# Sequence Swaps in a Minibinder for a Saccharothrix CBM2 Domain-Containing Protein

The target is the CBM2 domain-containing protein from Saccharothrix.

Target sequence: MITLTTTAAAAPAIGSSPVPAQVECRVEHTVTDFGFGFNALLKVTNTGPDPVTGWRVEFDLSPNAVIKTTFGGRFTSSSGHIQVNAPDWLPTLAPGRYANIGFNGSKPTGTGVTASNVTLDDVPCTT

Starting binder, the first parent sequence: QRSFSEEEIIKLYEKIKSGDSDSILKSLAEKFFGGEPPTPEQLKAFVREIKENKDIFIFLLSIAQ

Predicted structure:
């Protein structure tokens, strides 16, 4: 008997079957805080093995901060939980590539600005 | 990099509006296209957004440094 073992056996065990896109990401967050306002850049890198097409980045903006100007994606909210969709000119993040998501806005003087719980397509990003 | 003076910003913005490109505009675009040069279509869309809002241009210069 030839062991082609088609045993498929081998195939399932090694993960060579088609798997869902594997999303992995890293985030870098840069903030310039000038008291009553801020400028921010959220760099989200696709660290996974697959391209991410039609990507969506989400994060929680610190309380009482309000976004006014945006670039790098299509923002659907300006405070609280923020969702950013891929813009028409950057639909795909190939492995190793990144989105630079820029925004500025206002906040109460004396409060900080944070972007926490950053996800790419619902997958938490490492820092 | 240092911050740009108001006059420098205005001159750069007028170059962009007139359709002139220079190396700084291309460097800005590359920063927003994942570390690679944009396609002509991508660059056109990027420039269009900037031309429509001077405040976006100023913002991009402040974070590109």
């Amino acid at each position: 008997m030839i062991t082609l073992t088609t045993t498929a056996a081998a195939a399932p065990a090694i993960g060579s079957s088609p798997v869902p896109a594997q999303v992995e990401c890293r985030v870098e967050h840069t903030v310039t805080d000038f008291g009553f306002g801020f400028n921010a850049l959220l760099k989200v890198t696709n660290t996974g093995p697959d391209p991410v097409t039609g990507w969506r980045v989400e994060f929680d903006l610190s309380p009482n901060a309000v976004i006014k100007t945006t670039f790098g994606g299509r923002f659907t909210s300006s405070s609280g939980h923020i969702q950013v969709n891929a813009p028409d000119w950057l639909p795909t993040l190939a492995p190793g590539r990144y989105a630079n998501i820029g925004f500025n806005g206002s906040k109460p003087t004396g409060t900080g600005v944070t972007a926490s719980n950053v996800t790419l397509d619902d997958v938490p990003c490492t820092t | 990099q240092r911050s740009f003076s108001e006059e420098e910003i205005i001159k750069l913005y007028e170059k962009i509006k007139s359709g002139d490109s220079d190396s700084i505009l291309k460097s800005l675009a590359e920063k927003f296209f994942g570390g690679e040069p944009p396609t002509p279509e991508q660059l056109k869309a990027f420039v269009r957004e900037i031309k429509e809002n001077k405040d976006i241009f100023i913002f991009l210069l402040s974070i590109a440094q």

Structures and outcomes here are all computed: each result is a predicted change in binding, and none was measured in the laboratory.

## 1. K31Y + E49V

The first trial paired two swaps in the binder, K31Y in helix 2 and E49V in helix 3. The parent sequence had no dependable predicted pose, so the contacts of K31 and E49 could not be stated.

The pair came out behind in the prediction, and the parent sequence was kept. The new version had no dependable pose either. The swaps removed one positive and one negative charge, but the result cannot be assigned to either of them.

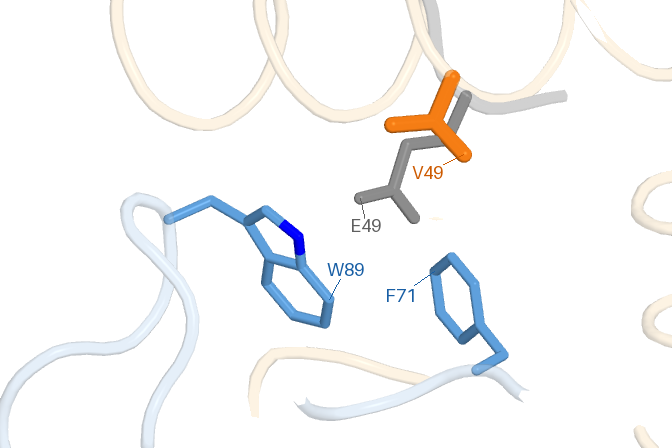
Close-up of E49V, with the old side chain in gray, the new one in orange and target residues F71 and W89 in blue. Each close-up shows one of several predicted models, with close polar atoms joined by dashes; a bond that most other predictions lack is treated as absent in the text.

## 2. F46V

This trial changed one helix 3 residue of the binder, F46, to valine. Its contacts in the parent sequence were still unknown.

F46V scored below the parent sequence as a predicted binder and was not carried forward. Again no trustworthy pose emerged. Valine is smaller than phenylalanine and has no aromatic ring, so lost hydrophobic bulk is a plausible cause, though no contacts were available to test it.

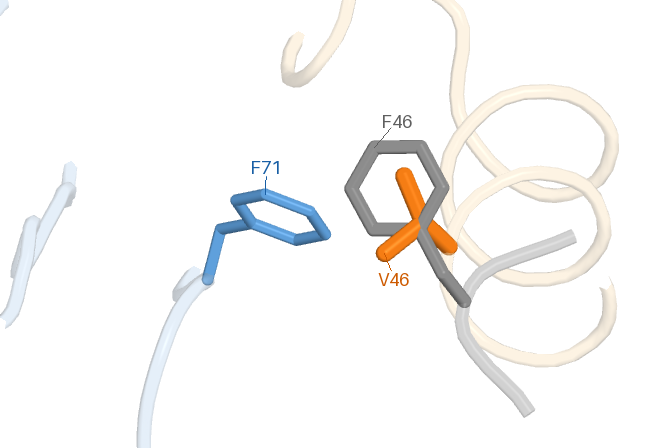
Close-up of F46V, with target residue F71 drawn.

## 3. A45L + I56A + I63F

Three binder swaps were made together: A45L in helix 3, and I56A and I63F in helix 4. The old residues had no reliable contacts to report.

The triple was a better predicted binder and became the new parent sequence. It also came with readable contacts: L45 lay against the target's D88 and W89, A56 against its F71, and F63 against its T30, N39 and L41. Larger hydrophobic side chains at 45 and 63 may have helped, but the trial does not separate the three swaps.

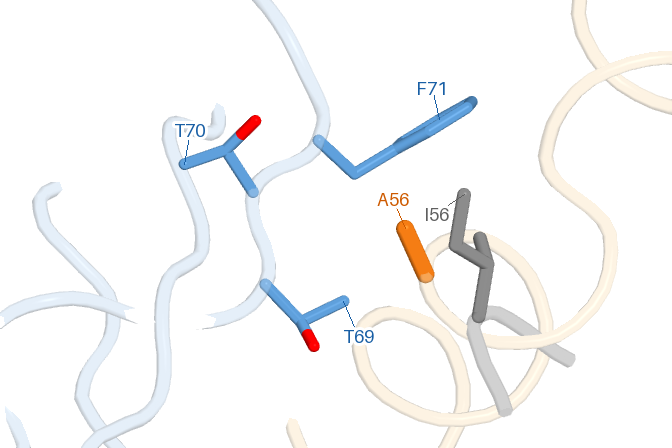
Close-up of I56A, with target residues T69, T70 and F71 drawn.

## 4. L60D

Position 60 lies in helix 4 of the binder, where L60 rested against the target's F71. The swap put a negatively charged aspartate there.

The prediction put L60D level with the parent sequence, which stayed in place. D60 made no lasting contact with the target, and the pose shifted. The binder's F46 lost the target's F71, and its F59 lost the target's N39 and F103, while the backbone of E30 gained an H-bond to the target's N100. Losing that much hydrophobic contact would suggest a poorer result, so the contacts do not explain the tie.

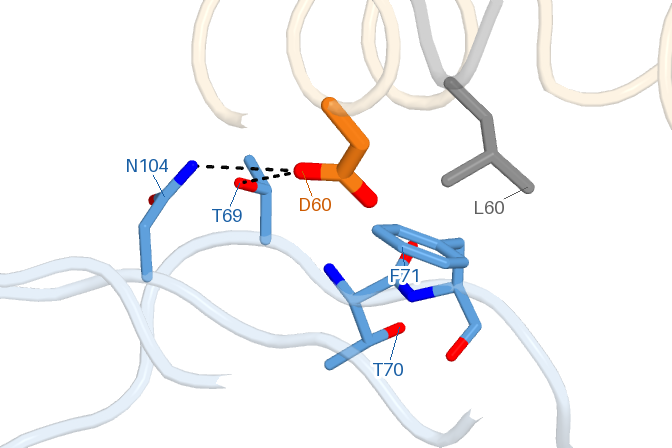
Close-up of L60D, with the old binder laid onto the new pose and target residues T69, T70, F71 and N104 drawn.

## 5. L45V

This trial returned to position 45 in helix 3, where the binder's L45 touched the target's D88 and W89. The swap to valine kept the side chain hydrophobic but made it smaller.

L45V was expected to hurt binding, and the parent sequence was retained. The pose was no longer dependable, so V45 had no contacts to compare. Valine's shorter reach is a likely reason.

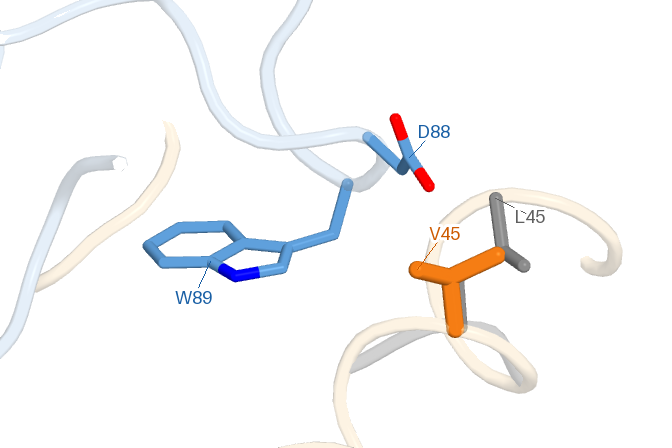
Close-up of L45V, with target residues D88 and W89 drawn.

## 6. K31V

K31, in helix 2 of the binder, formed an H-bond to the target's N100 through its backbone, not its side chain. The swap replaced the charged lysine with valine.

K31V came out ahead in the prediction and became the parent sequence. V31 kept the same backbone H-bond to N100, so the listed contacts do not account for the gain. Removing a positive charge that had no listed partner may have helped.

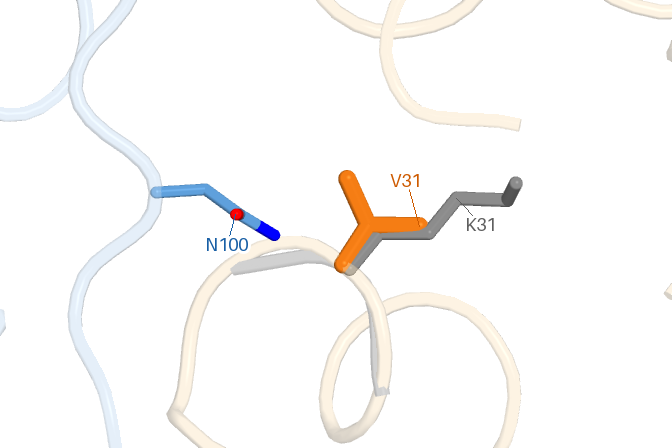
Close-up of K31V, with target residue N100 drawn.

## 7. S3N + E36Q + F46M

Three binder swaps were combined. S3, in a loop, had no lasting contact with the target. E36, in another loop, lay against the target's R97 and formed a salt bridge with it. F46, in helix 3, touched the target's F71 and W89.

The combination scored below the parent sequence in predicted binding and was set aside. N3 also found no lasting contact. Q36 still lay against R97 but, being neutral, could not form a salt bridge. M46 kept W89 and lost F71. Either loss might have contributed, and this trial cannot say which mattered.

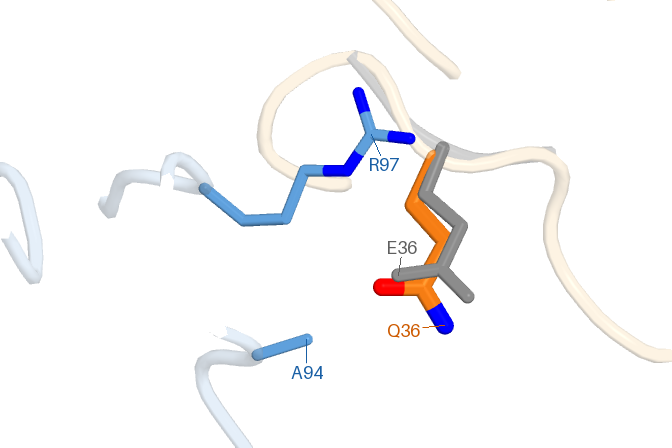
Close-up of E36Q, with target residues A94 and R97 drawn.

## 8. F46M + F59L

Two binder phenylalanines were replaced together: F46 in helix 3, which touched the target's F71 and W89, and F59 in helix 4, which touched its N39, F103 and N104.

The double swap was a poorer predicted binder, so the parent sequence stood. No reliable pose was left from which to read new contacts. Both changes removed an aromatic ring, but their effects cannot be told apart here.

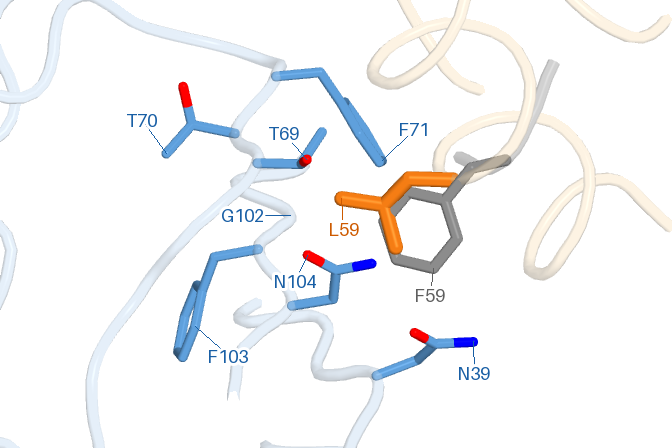
Close-up of F59L, with target residues N39, T69, T70, F71, G102, F103 and N104 drawn.

## 9. F46M

Here F46M was made alone in the same parent sequence, where F46 touched the target's F71 and W89.

It fell far behind in the prediction and was not kept. The dependable pose was lost, leaving no contacts for M46. Methionine is hydrophobic but not aromatic, so in this parent sequence the ring of F46 may have mattered between two aromatic target residues.

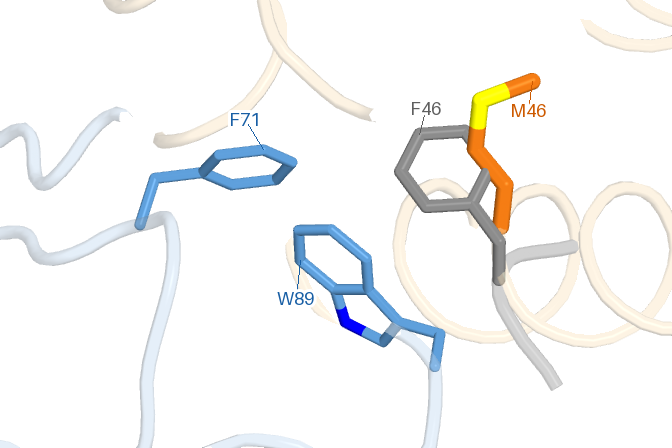
Close-up of F46M, with target residues F71 and W89 drawn.

## 10. Q42S

Q42, in helix 3 of the binder, used its side chain to H-bond to the backbone of the target's W89. The swap to serine shortened the side chain but kept it polar.

Q42S was expected to hurt binding, and the parent sequence remained. S42 kept the H-bond and also lay against W89, so the local contacts do not explain the drop. Losses elsewhere might: the backbone H-bond from G35 to the target's R97, the contact of E49 with F71, and that of F63 with T30.

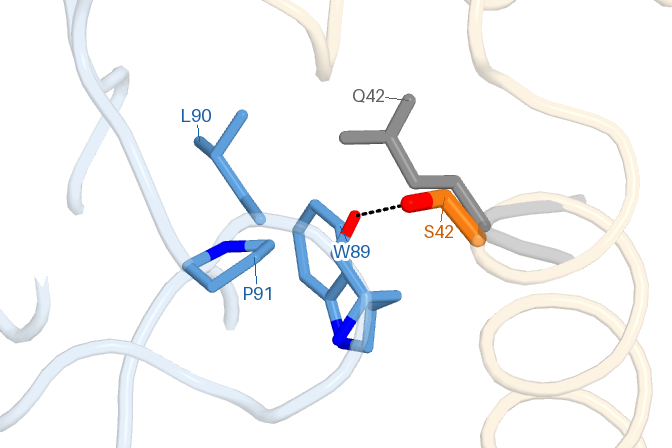
Close-up of Q42S, with target residues W89, L90 and P91 drawn.

## 11. E36Q + Q42S

This trial joined Q42S to E36Q. In the parent sequence, the binder's E36 lay against the target's R97 in a salt bridge, and Q42 H-bonded to the backbone of W89.

Predicted binding was about the same, and the parent sequence was unchanged. Q36 stayed against R97, with an H-bond in place of the salt bridge. S42 kept its H-bond to W89 and lay against it. Glutamine's polar group probably made up for part of the lost charge pairing.

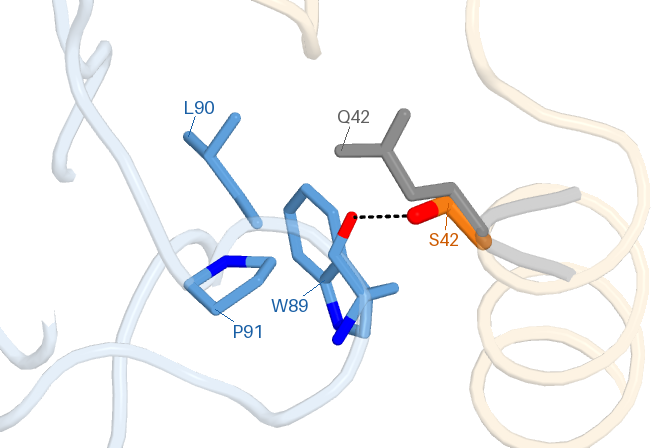
Close-up of Q42S, with target residues W89, L90 and P91 drawn.

## 12. E36Q + L60A

E36Q was next paired with L60A in helix 4. The binder's E36 still had its salt bridge with the target's R97, and L60 rested against F71.

The pair scored above the parent sequence in the prediction and replaced it. Q36 stayed against R97, and its side chain H-bonded to the backbone of A94. The smaller A60 still touched F71, and F32 gained G72 and N100. On the other side, E49 came near the like-charged D88, while E30, Q42 and A56 each lost a contact. With changes in both directions, the contacts do not settle the cause or divide the credit.

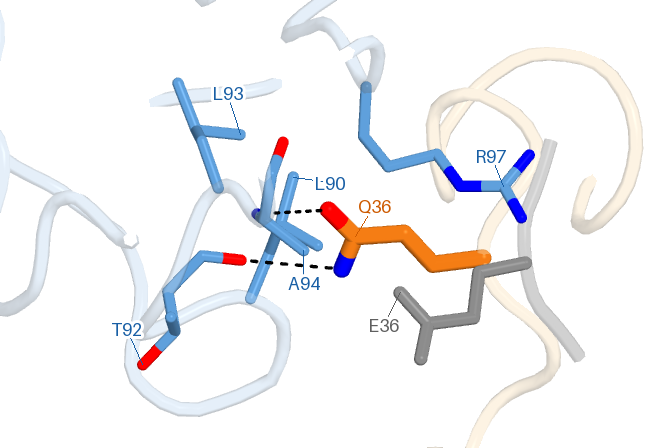
Close-up of E36Q, with target residues L90, T92, L93, A94 and R97 drawn.

## 13. F59L

F59 in helix 4 now touched the target's T69, T70, G102, F103 and N104. This trial made F59L alone.

F59L was expected to help binding and was carried into the parent sequence. L59 kept all of those contacts except G102, and F32 lost G72. Fewer contacts do not explain a gain; perhaps the smaller, still hydrophobic leucine was easier to fit.

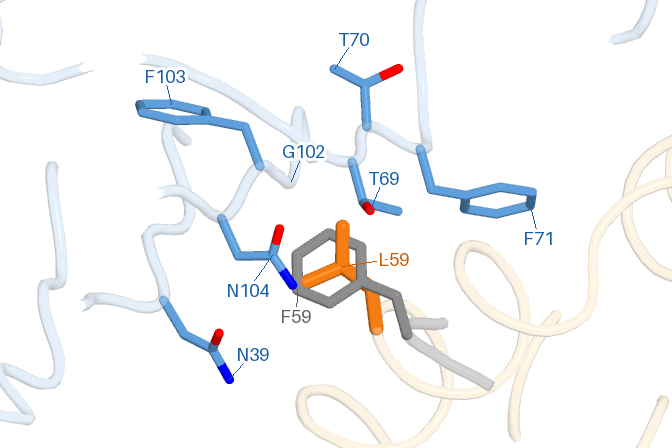
Close-up of F59L, with target residues N39, T69, T70, F71, G102, F103 and N104 drawn.

## 14. Q42S

Q42S was repeated in the new parent sequence, where the binder's Q42 lay against the target's W89 without the earlier H-bond.

The prediction showed no real difference, so the parent sequence stayed. S42 also lay against W89, which is consistent with a tie.

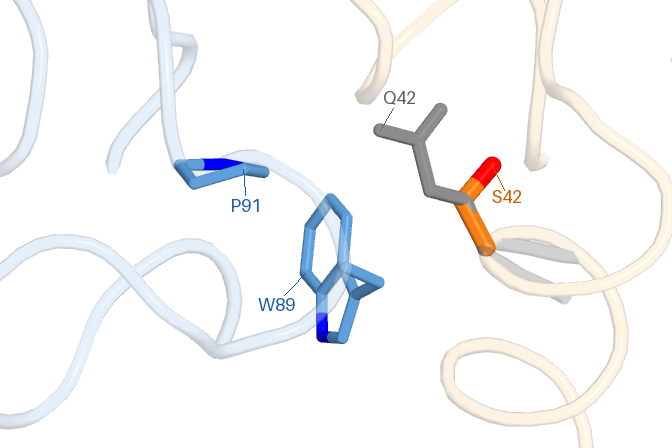
Close-up of Q42S, with target residues W89 and P91 drawn.

## 15. I50L

I50, in helix 3 of the binder, touched the target's F71. The swap to leucine changed the side chain's shape but not its size class.

I50L matched the parent sequence in predicted binding and was not adopted. L50 kept the contact with F71, as expected for two similar hydrophobic residues.

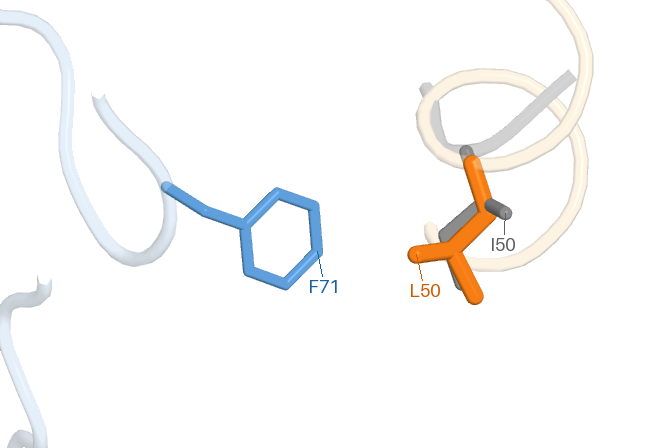
Close-up of I50L, with target residue F71 drawn.

## 16. A60P

A60, in helix 4 of the binder, rested against the target's F71. This swap placed a proline there.

A60P was a far poorer predicted binder, and the parent sequence was kept. P60 had only marginal contact with F71, and the pose shifted. Q36 lost its H-bonds to the backbones of T92 and A94, and F32 lost N100, despite new H-bonds from E30 and Q42. Proline fits poorly within a helix, which probably explains the damage.

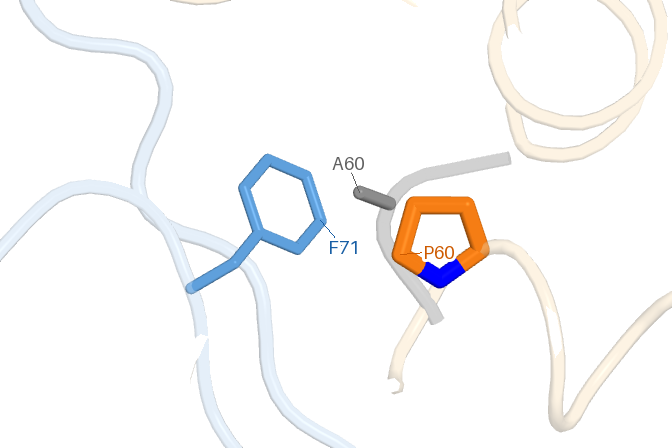
Close-up of A60P, with target residue F71 drawn.

## 17. F46M

F46M was tried once more, now in the current parent sequence, where the binder's F46 touched the target's F71 and W89.

This time the prediction called it even, and F46 was retained. M46 kept both contacts. F32 gained G72, while Q42 lost W89. Methionine's hydrophobic bulk appears to have sufficed here, unlike in the earlier parent sequence.

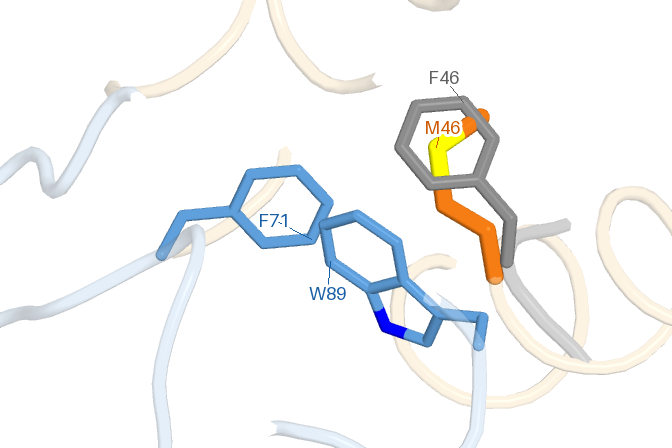
Close-up of F46M, with target residues F71 and W89 drawn.

## Overall best design

The best design was the parent sequence set by F59L in trial 13. It combines K31V, E36Q, A45L, I56A, F59L, L60A and I63F, and is predicted to bind far better than the starting binder.

Final design: QRSFSEEEIIKLYEKIKSGDSDSILKSLAEVFFGGQPPTPEQLKLFVREIKENKDAFILALSFAQ

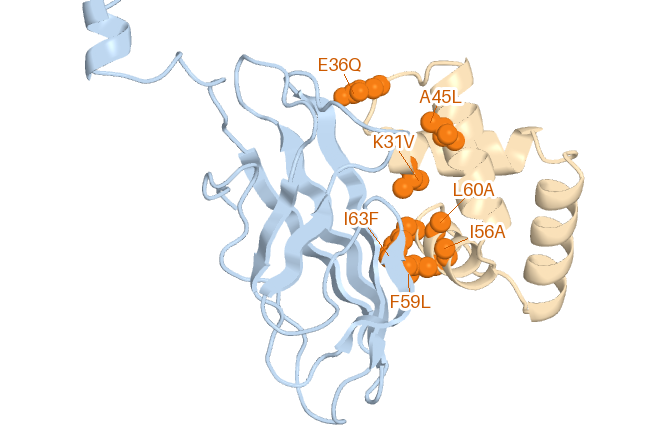
The whole final complex, with the target in pale blue, the binder in pale orange and the side chains that differ from the start as orange spheres.

## What this target wants from a binder

The predictions favor a hydrophobic surface built around the target's F71 and W89. Binder position 46 should carry a large hydrophobic side chain. Phenylalanine is the safer choice: valine ranked behind it, and methionine ranged from far behind to level, depending on the rest of the sequence. Position 45 favors leucine over valine; its advantage over alanine was seen only alongside other swaps. Position 50 accepts isoleucine or leucine.

In helix 4, leucine is favored at 59, beside T69, T70, F103 and N104. Alanine at 60 looks suitable against F71, though it arrived with E36Q. Proline at 60 should be avoided, while aspartate there brought no gain. Phenylalanine at 63 reaches A40, L41 and G102, but was tested only in a group, as was alanine at 56.

Polar groups matter at the edges. Glutamine at 36 lies against R97 and H-bonds to the backbones of T92 and A94, although its own effect was never isolated. Position 42 does best with glutamine, since serine was level at most. E49 forms a salt bridge with R74 and an H-bond to W89 in the final model; this is a reason to keep it, but its only replacement was tested together with K31Y.

Valine is favored over lysine at 31, where the contact with N100 comes from the backbone. G34 and G35 also make backbone H-bonds, to Y98 and R97, and neither was varied. The predictions therefore advise against shrinking the hydrophobic residues at 45 and 46 or breaking helix 4, and they show that the same swap can fare differently once its surroundings change.